Interviewer: How does an antibody grip a helix whose exposed leucines and phenylalanine sit among charged side chains and backbone groups that need polar partners? That is the problem at this site on a bacterial DUF5615 domain-containing protein.

The target is: MRYLIDAQLPYMLAEVLKSKGYVVIYTDDLPEKDETSDTFIRQVSMRENRIVITKDSDFLDSYLLFGQPPRLLLVTTGNIKNRQLLDLFRNNIAMIDELFLVHAFIELTNNDYIVHE

The starting Fv is: VH: QVQLVESGGGVVRPGRSLRLSCAASGFTFSGYLMNWVRQAPGKGLEWVAYIIGLTGTKYYRDSVKGRFTISRDDSKNTLYLQMNSLRTEDTAVYYCARKLYVKVGRTYYFAGMDVWGLGTTVTVSS VL: DIVMTQSPLSLSVTPGEPASISCRSSQSLLEDNGNNRLDWYLQKPGHSPQLLIYLASNRASGVPDRFSGSGSGTEYTLKISRVEAEDVGVYYCMQSSQTKYTFGQGTKLEIK

Predicted structure:
Amino acid sequence: MRYLIDAQLPYMLAEVLKSKGYVVIYTDDLPEKDETSDTFIRQVSMRENRIVITKDSDFLDSYLLFGQPPRLLLVTTGNIKNRQLLDLFRNNIAMIDELFLVHAFIELTNNDYIVHE
Amino acid sequence: QVQLVESGGGVVRPGRSLRLSCAASGFTFSGYLMNWVRQAPGKGLEWVAYIIGLTGTKYYRDSVKGRFTISRDDSKNTLYLQMNSLRTEDTAVYYCARKLYVKVGRTYYFAGMDVWGLGTTVTVSS
Amino acid sequence: DIVMTQSPLSLSVTPGEPASISCRSSQSLLEDNGNNRLDWYLQKPGHSPQLLIYLASNRASGVPDRFSGSGSGTEYTLKISRVEAEDVGVYYCMQSSQTKYTFGQGTKLEIK
């Protein structure tokens, strides 16, 4: 699957996913960098068919109201260390990626993932 | 069966307050976007406010912002509208409405208001 | 705010004949994903509103197939292929393309 990682998440997450063979863009790699608007992130997700990975509930509101992004991975781990966050992704992303073949909204918590659809 | 029942309407003078309730049954209330829509006597429909399930994010029409507060208690399956500083132009039947949850392709979102209550009447007059 | 303008405001139809109601928006309701964020509602006399059409062209559950919605951008149409007595009431369009919703002023449908 193709992913777009919101800048509220660590840049190293993009490297972890790339190392596993996923196609990934980090928002700081976009023209507006750390000032990339939520609207632009949603537009890129639509046009390039990317799953948005974010901690920001504003993307959940937009998903629920408008279906934008079309697929969402919401991270609700709170303020955990980057190593713990990266380990959660290392341990779960292969299953989550397969689930996105038929699902559109998945939540990653401190311990597990939740399929909302 | 899915049902919404409004209550709390009445006759009050300008400047007073009322609290409307909407009791929900027959569906998982906590996941749904919920609306208040009003209709003045002999007039058309007017959207008042909604609250998103899951996030609790609220939106209001400009004419009620700062005076009305939408809220929900998911443990009681109840939607509320606290109406402060009521004006004569707030006189209306107030409907509670659930927003339809639809799948388009693989994406789920809310579209259209598919279930409505019977309404509760608010009259603001001196 | 997006202004929704309906025409006609009143319509009198012989049973079995078609009817058409138009709704125009002051801004495009077409989203980048191809969805047109317009709903149609019917309020029968003495009743609450009921959803007929969502996202411009999708019939709600239980709505007869004689109702159809079409249009894109700023122009939308509700059609009833053969009007029945139970179709009497006021028809409203509504936009949900922004976070604040707005209704049209309504179109009253009567039977001749």
């Amino acid at each position: 699957m193709r992913y777009l990682i919101d800048a509220q998440l660590p840049y190293m997450l993009a490297e972890v996913l790339k190392s596993k063979g996923y196609v990934v863009i980090y928002t700081d790699d976009l023209p507006e960098k750390d000032e990339t608007s939520d609207t632009f992130i949603r537009q890129v997700s639509m046009r390039e068919n990317r799953i948005v990975i974010t901690k920001d509930s504003d993307f959940l509101d937009s998903y629920l109201l408008f279906g934008q992004p079309p697929r969402l991975l919401l991270v609700t781990t709170g303020n955990i260390k980057n190593r713990q966050l990266l380990d959660l992704f290392r341990n779960n992303i292969a299953m989550i990626d397969e689930l996105f073949l038929v699902h559109a909204f998945i939540e990653l918590t401190n311990n597990d993932y939740i399929v909302h659809e | 069966q899915v049902q919404l029942v409004e209550s709390g309407g009445g006759v009050v003078r300008p400047g007073r307050s009322l609290r409307l309730s909407c009791a929900a049954s027959g569906f998982t209330f906590s996941g749904y976007l919920m609306n208040w829509v009003r209709q003045a006597p002999g007039k058309g429909l007017e959207w008042v406010a909604y609250i998103i399930g899951l996030t609790g994010t609220k939106y209001y029409r400009d004419s009620v912002k700062g005076r009305f507060t939408i809220s929900r208690d998911d443990s009681k399956n109840t939607l509320y509208l606290q109406m402060n500083s009521l004006r004569t132009e707030d006189t209306a039947v107030y409907y509670c409405a659930r927003k339809l949850y639809v799948k388009v392709g693989r994406t789920y979102y809310f579209a259209g208001m598919d279930v409505w209550g019977l309404g509760t009447t608010v009259t603001v007059s001196s | 705010d997006i202004v929704m303008t309906q025409s006609p405001l009143s319509l009198s139809v012989t049973p079995g004949e078609p009817a058409s109601i138009s709704c125009r928006s002051s801004q495009s309701l077409l989203e980048d994903n191809g969805n047109n964020r317009l709903d149609w509602y019917l309020q029968k006399p003495g009743h609450s509103p009921q959803l007929l059409i969502y996202l411009a062209s999708n019939r709600a559950s239980g709505v007869p197939d004689r109702f159809s919605g079409s249009g894109s951008g700023t122009e939308y149409t509700l059609k009833i292929s053969r009007v029945e007595a139970e179709d009497v009431g006021v028809y409203y369009c509504m936009q949900s393309s922004q976070t604040k919703y707005t209704f049209g002023q309504g179109t009253k449908l009567e039977i001749k």

Designer: Every structure and outcome here is computed from modelled complexes, and none is measured. Numbering is sequential along each chain; binder residues carry VH or VL, and the rest are the target's.

Initially, CDR-H2 covers L60, D61, L64 and L65, while CDR-H3 reaches from Y63 and L64 to P70, L101 and E117. CDR-L1 meets M46 and F66 and hydrogen-bonds to the backbone at the helix's end.

Interviewer: What does the replacement VL Y101R do?

Designer: The calculation disfavors it. This CDR-L3 tyrosine only grazes L65, and the arginine cannot be placed reliably. A charge may suit that nonpolar neighborhood poorly, but the contacts don't settle it.

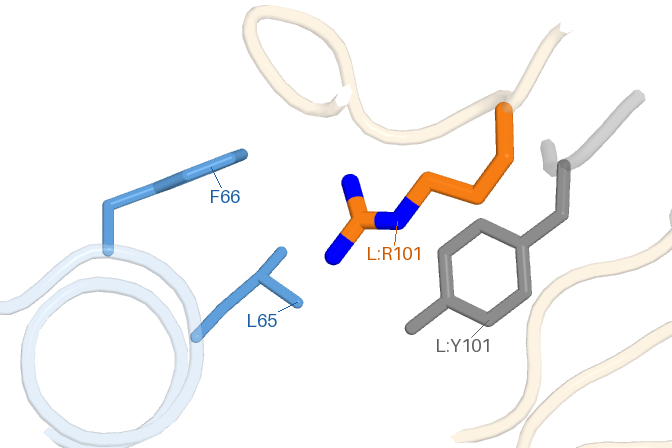
VL Y101R is shown near L65 and F66, with the old side chain gray, the new one orange and target residues blue. Here and below, any dashes link polar atoms that lie close in one sampled model; the discussion ignores those that don't recur across predictions.

Interviewer: And VL E31L, in CDR-L1?

Designer: It is favored and becomes the incumbent, the design that subsequent replacements build on and are compared with. The glutamate hardly reaches Q68, whereas leucine rests against F66. Covering an aromatic ring with a hydrocarbon side chain probably accounts for the gain.

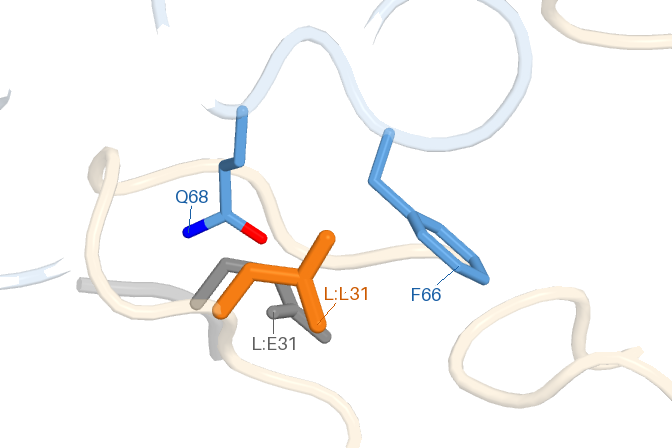
VL E31L is shown with target F66 and Q68.

Interviewer: What about VH Y50E with VL N33H?

Designer: That pair is strongly disfavored. In CDR-H2, VH Y50 lies against L65, which glutamate only brushes. The histidine meets M46, giving up the asparagine's hydrogen bond to the F66 backbone and its contact with Q68. Either loss could matter, and new contacts from VH Y59 to L65 and VH Y109 to F66 apparently cannot compensate.

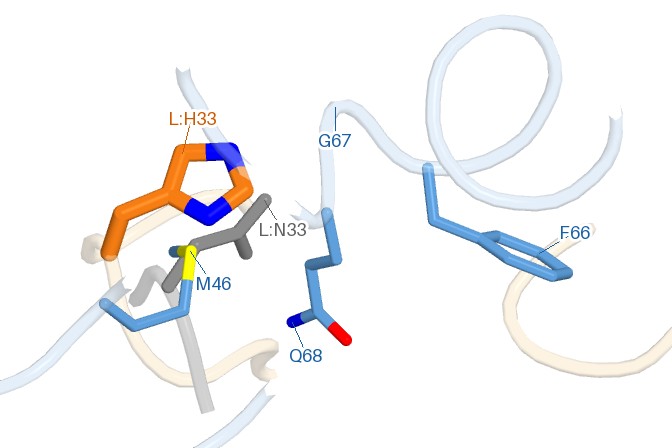
VL N33H is shown among target M46, F66, G67 and Q68.

Interviewer: How does VH Y108F fare, in CDR-H3?

Designer: It comes out about level, so the incumbent stays. Both rings contact E117, and the hydrogen bond to Y63 survives because it comes from the binder's backbone. The hydroxyl seems dispensable.

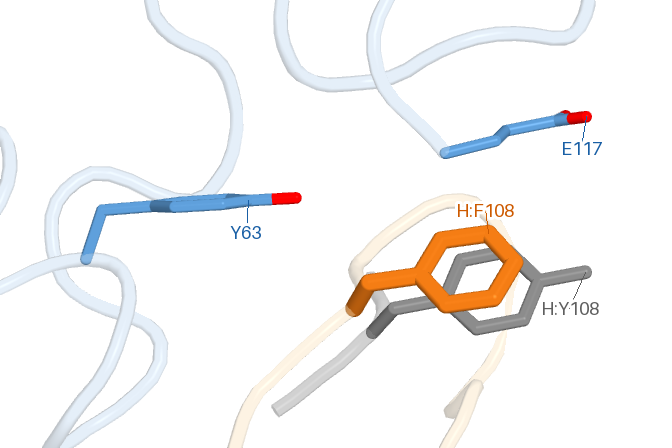
VH Y108F is shown beside target Y63 and E117.

Interviewer: And VL N33Y?

Designer: The calculation has no real preference, and asparagine stays. Tyrosine exchanges the F66 hydrogen bond and Q68 contact for packing against M46 and R47, while the VL D32 backbone gains a hydrogen bond to Q68. It looks like an even trade.

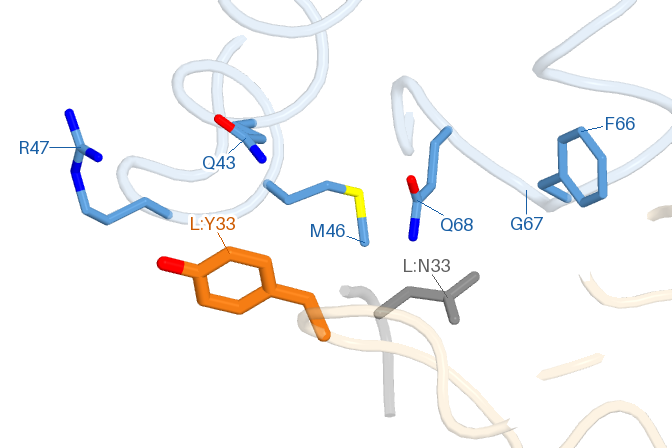
VL N33Y is shown with target residues including M46, R47, F66 and Q68.

Interviewer: What happens with VL D32F and VL N33V together?

Designer: This design is disfavored. Phenylalanine touches M46 just as aspartate does, but valine finds no lasting partner. Losing the asparagine's contacts with nothing in return is a plausible cause, though the two effects aren't separated.

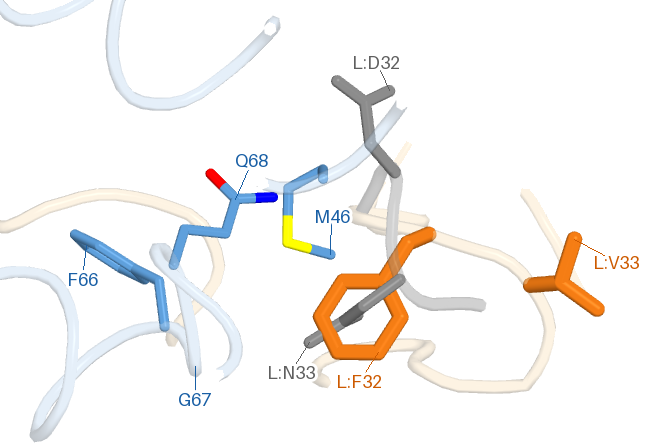
VL D32F and VL N33V are shown near target M46, F66, G67 and Q68, with the old binder laid onto the new pose.

Interviewer: What about VH Y108T?

Designer: It is neither favored nor disfavored, and isn't kept. Threonine preserves the backbone bond to Y63 and the E117 contact, so a ring appears unnecessary. It also hydrogen-bonds to E117, and VH R106 reaches A104, without a net benefit.

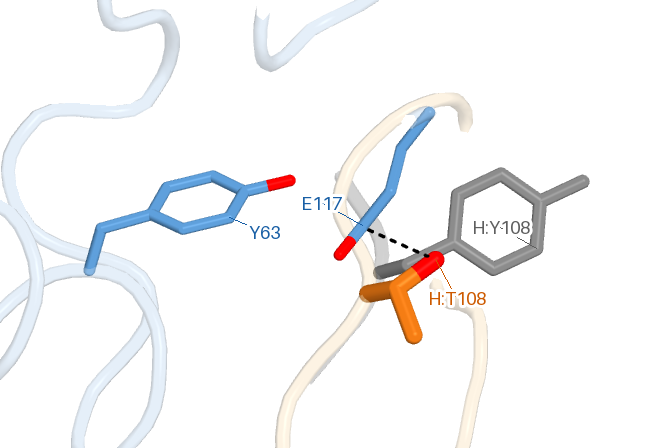
VH Y108T is shown with target Y63 and E117.

Interviewer: And VH Y109I with VL Q98L?

Designer: The result is essentially a tie, leaving the incumbent in place. Isoleucine in CDR-H3 keeps the tyrosine's contact with L64 but loses G67. In CDR-L3, either side chain only skims F66, while neighboring VL T99 now settles against it. Small losses and gains may cancel.

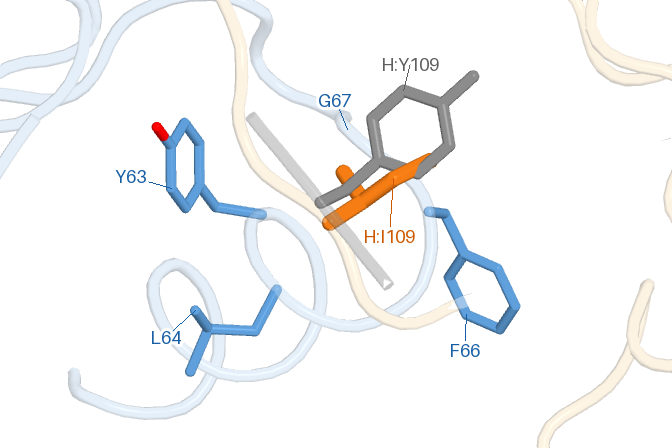
VH Y109I is shown among target Y63, L64, F66 and G67.

Interviewer: How about VL L31S?

Designer: Serine is disfavored. It gives up F66 and only brushes Q68, much like the original glutamate. That suggests leucine's advantage comes from its nonpolar contact, since simply being uncharged doesn't match it.

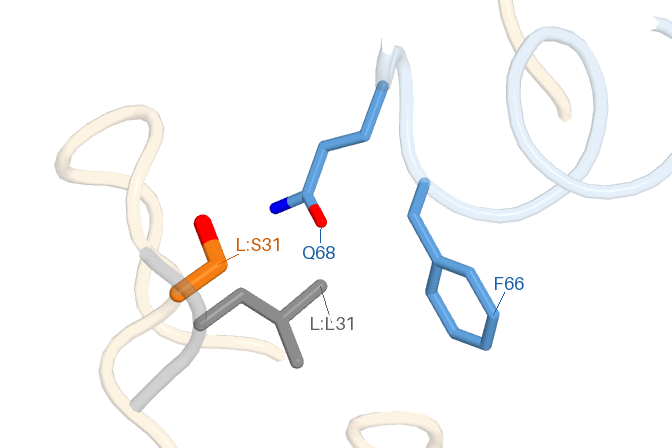
VL L31S is shown beside target F66 and Q68.

Interviewer: What comes of VH G31K with VH Y108D?

Designer: The calculation favors the pair, and both enter the incumbent. VH position 31, in CDR-H1, has no stable target contact before or after. The aspartate stays against E117 but lacks the backbone bond to Y63 in this model. Elsewhere, VH R106 gains V102 and VH Y109 gains F66.

Placing one carboxylate near another is not an obvious improvement, so the direct contacts don't explain this. CDR-H3 may sit better overall, but neither replacement can be credited alone.

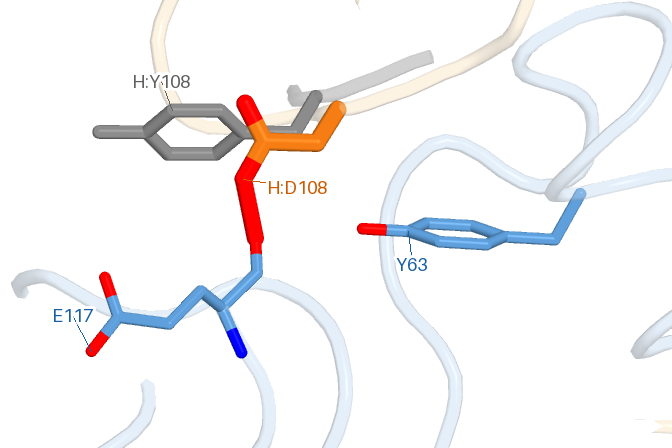
VH Y108D is shown near target Y63 and E117.

Interviewer: And VH Y59R with VH Y109W?

Designer: Together they are disfavored. Arginine loses the faint contact that VH Y59, in CDR-H2, makes with L65. Tryptophan covers L64, F66 and G67 as tyrosine does, and VH K103 even gains a salt bridge to E117. The larger ring or added charge might be costly, but the contacts give no clear cause.

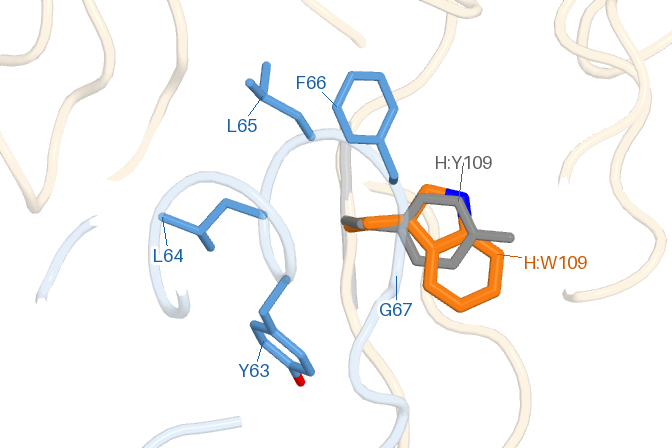
VH Y109W is shown along target Y63 through G67.

Interviewer: What does VH Y109F do?

Designer: It is favored and joins the incumbent. The ring still lies over L64, F66 and G67, and VL L31 adds a contact with Q68. This largely nonpolar patch may prefer a ring with no hydroxyl to keep hydrated or paired.

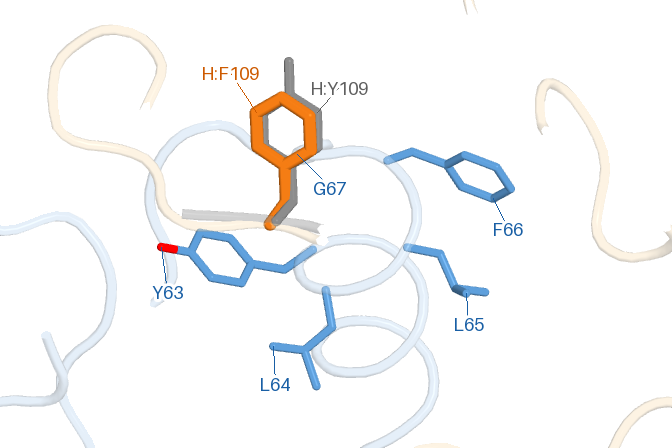
VH Y109F is shown along target Y63 through G67.

Interviewer: How do VH T57S and VL L31F fare?

Designer: They are disfavored by a wide margin. Serine in CDR-H2 keeps the hydrogen bond to D61 but loses threonine's packing there. Phenylalanine meets F66 and Q68 as leucine does, yet VL D32 leaves M46, VL N33 stops leaning on Q68, and VH D108 leaves E117. The bulkier ring may displace its neighbors, and the missing methyl may contribute too.

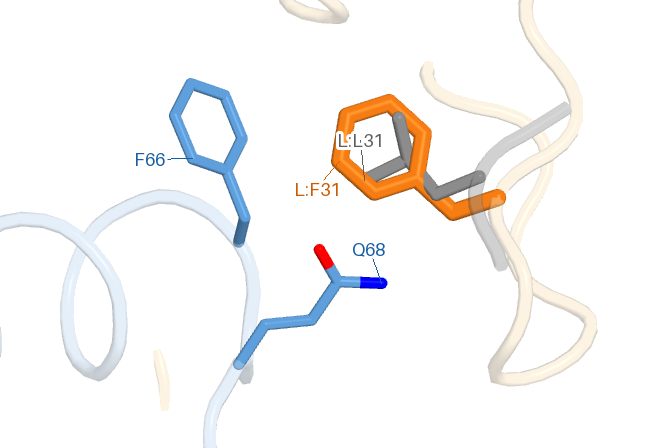
VL L31F is shown with target F66 and Q68.

Interviewer: What about VH T107A with VL R37G?

Designer: The calculation disfavors that design. The CDR-H3 threonine nestles among Y63, G67 and P70 and hydrogen-bonds to the P70 backbone, while the CDR-L1 arginine bonds to the L65 backbone. Neither smaller residue holds a contact. VH R106 also loses packing with R71 and A104, and VL L31 with Q68. Removing both side-chain donors probably loosens the fit, in unknown shares.

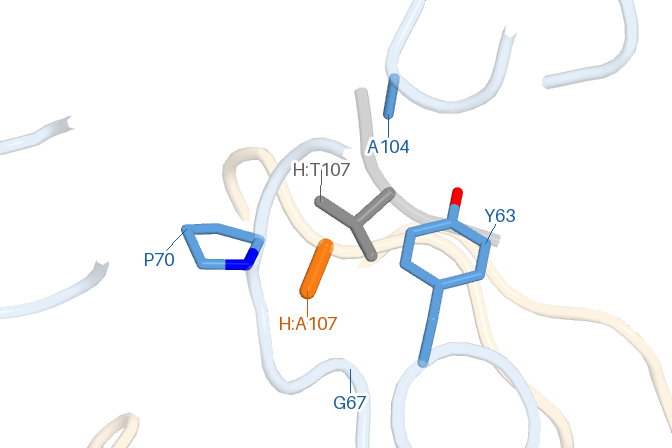
VH T107A is shown among target Y63, G67, P70 and A104.

Interviewer: And VH R106P with VH F109V?

Designer: These are disfavored. Despite the like charge of R71, the CDR-H3 arginine stretches along R71, V102, H103 and A104 and hydrogen-bonds to the L101 backbone. Proline cannot donate that bond and scarcely reaches R71 and A104. Valine only skims the patch that phenylalanine covers. CDR-L1 also sheds packing with M46 and Q68, although VL T99 gains F66. Lost reach at either position could be responsible.

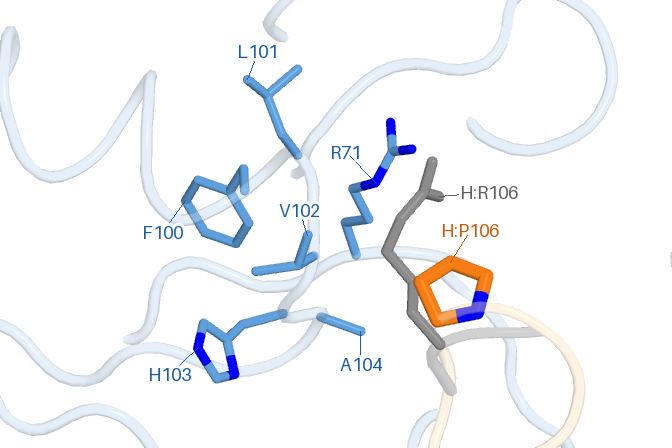
VH R106P is shown near target R71 and F100 through A104.

Interviewer: What happens with VH F110W?

Designer: It is heavily disfavored. Both rings contact L64 from CDR-H3, but with tryptophan the backbone-to-backbone hydrogen bond to L64 disappears. Accommodating the larger ring probably pulls the main chain out of position.

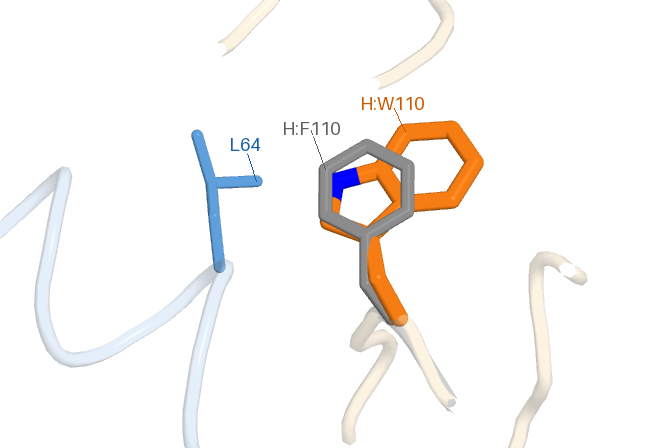
VH F110W is shown beside target L64.

Interviewer: Which design leads overall?

Designer: The one carrying VL E31L, VH G31K, VH Y108D and VH Y109F. The calculation strongly favors it over the start. Its interface is predicted with confidence and includes the bond from the VH D108 backbone to Y63, though whether it really binds is unknown.

Its sequence is: VH: QVQLVESGGGVVRPGRSLRLSCAASGFTFSKYLMNWVRQAPGKGLEWVAYIIGLTGTKYYRDSVKGRFTISRDDSKNTLYLQMNSLRTEDTAVYYCARKLYVKVGRTDFFAGMDVWGLGTTVTVSS VL: DIVMTQSPLSLSVTPGEPASISCRSSQSLLLDNGNNRLDWYLQKPGHSPQLLIYLASNRASGVPDRFSGSGSGTEYTLKISRVEAEDVGVYYCMQSSQTKYTFGQGTKLEIK

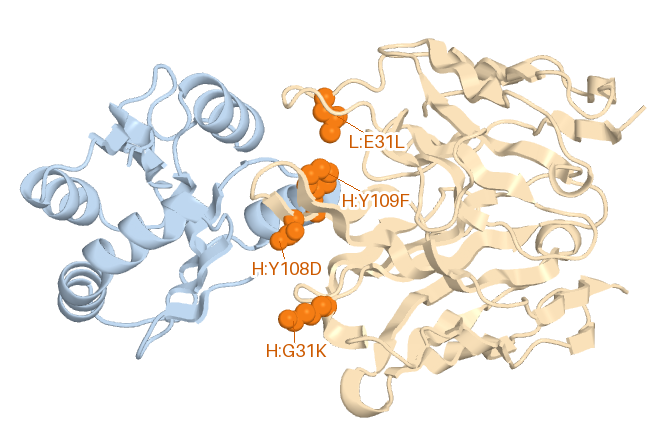
The whole final complex is shown with the target pale blue, the binder pale orange and side chains that differ from the start as orange spheres.

Interviewer: So what does this target want from a binder?

Designer: The predictions favor nonpolar cover of the right size over L64, L65 and F66. The clearest evidence supports leucine at VL 31 and phenylalanine at VH 109 and VH 110, with VH Y50 and VH I52 covering L65 in the model.

Around that core, the favored designs keep hydrogen bonds from VH T55 and VH T57 to D61, and from VH R106, VH T107, VL N33 and VL R37 to the target's backbone, though their individual worth is not established. There is some latitude: VH 108 accepts aromatic or small polar residues, and VL 33 tolerates a tyrosine that finds other contacts.

The predictions argue against glutamate or serine at VL 31, arginine at VL 101 and especially tryptophan at VH 110. Less directly, the paired replacements caution against putting charge beside L65 or shortening side chains that reach the target's backbone.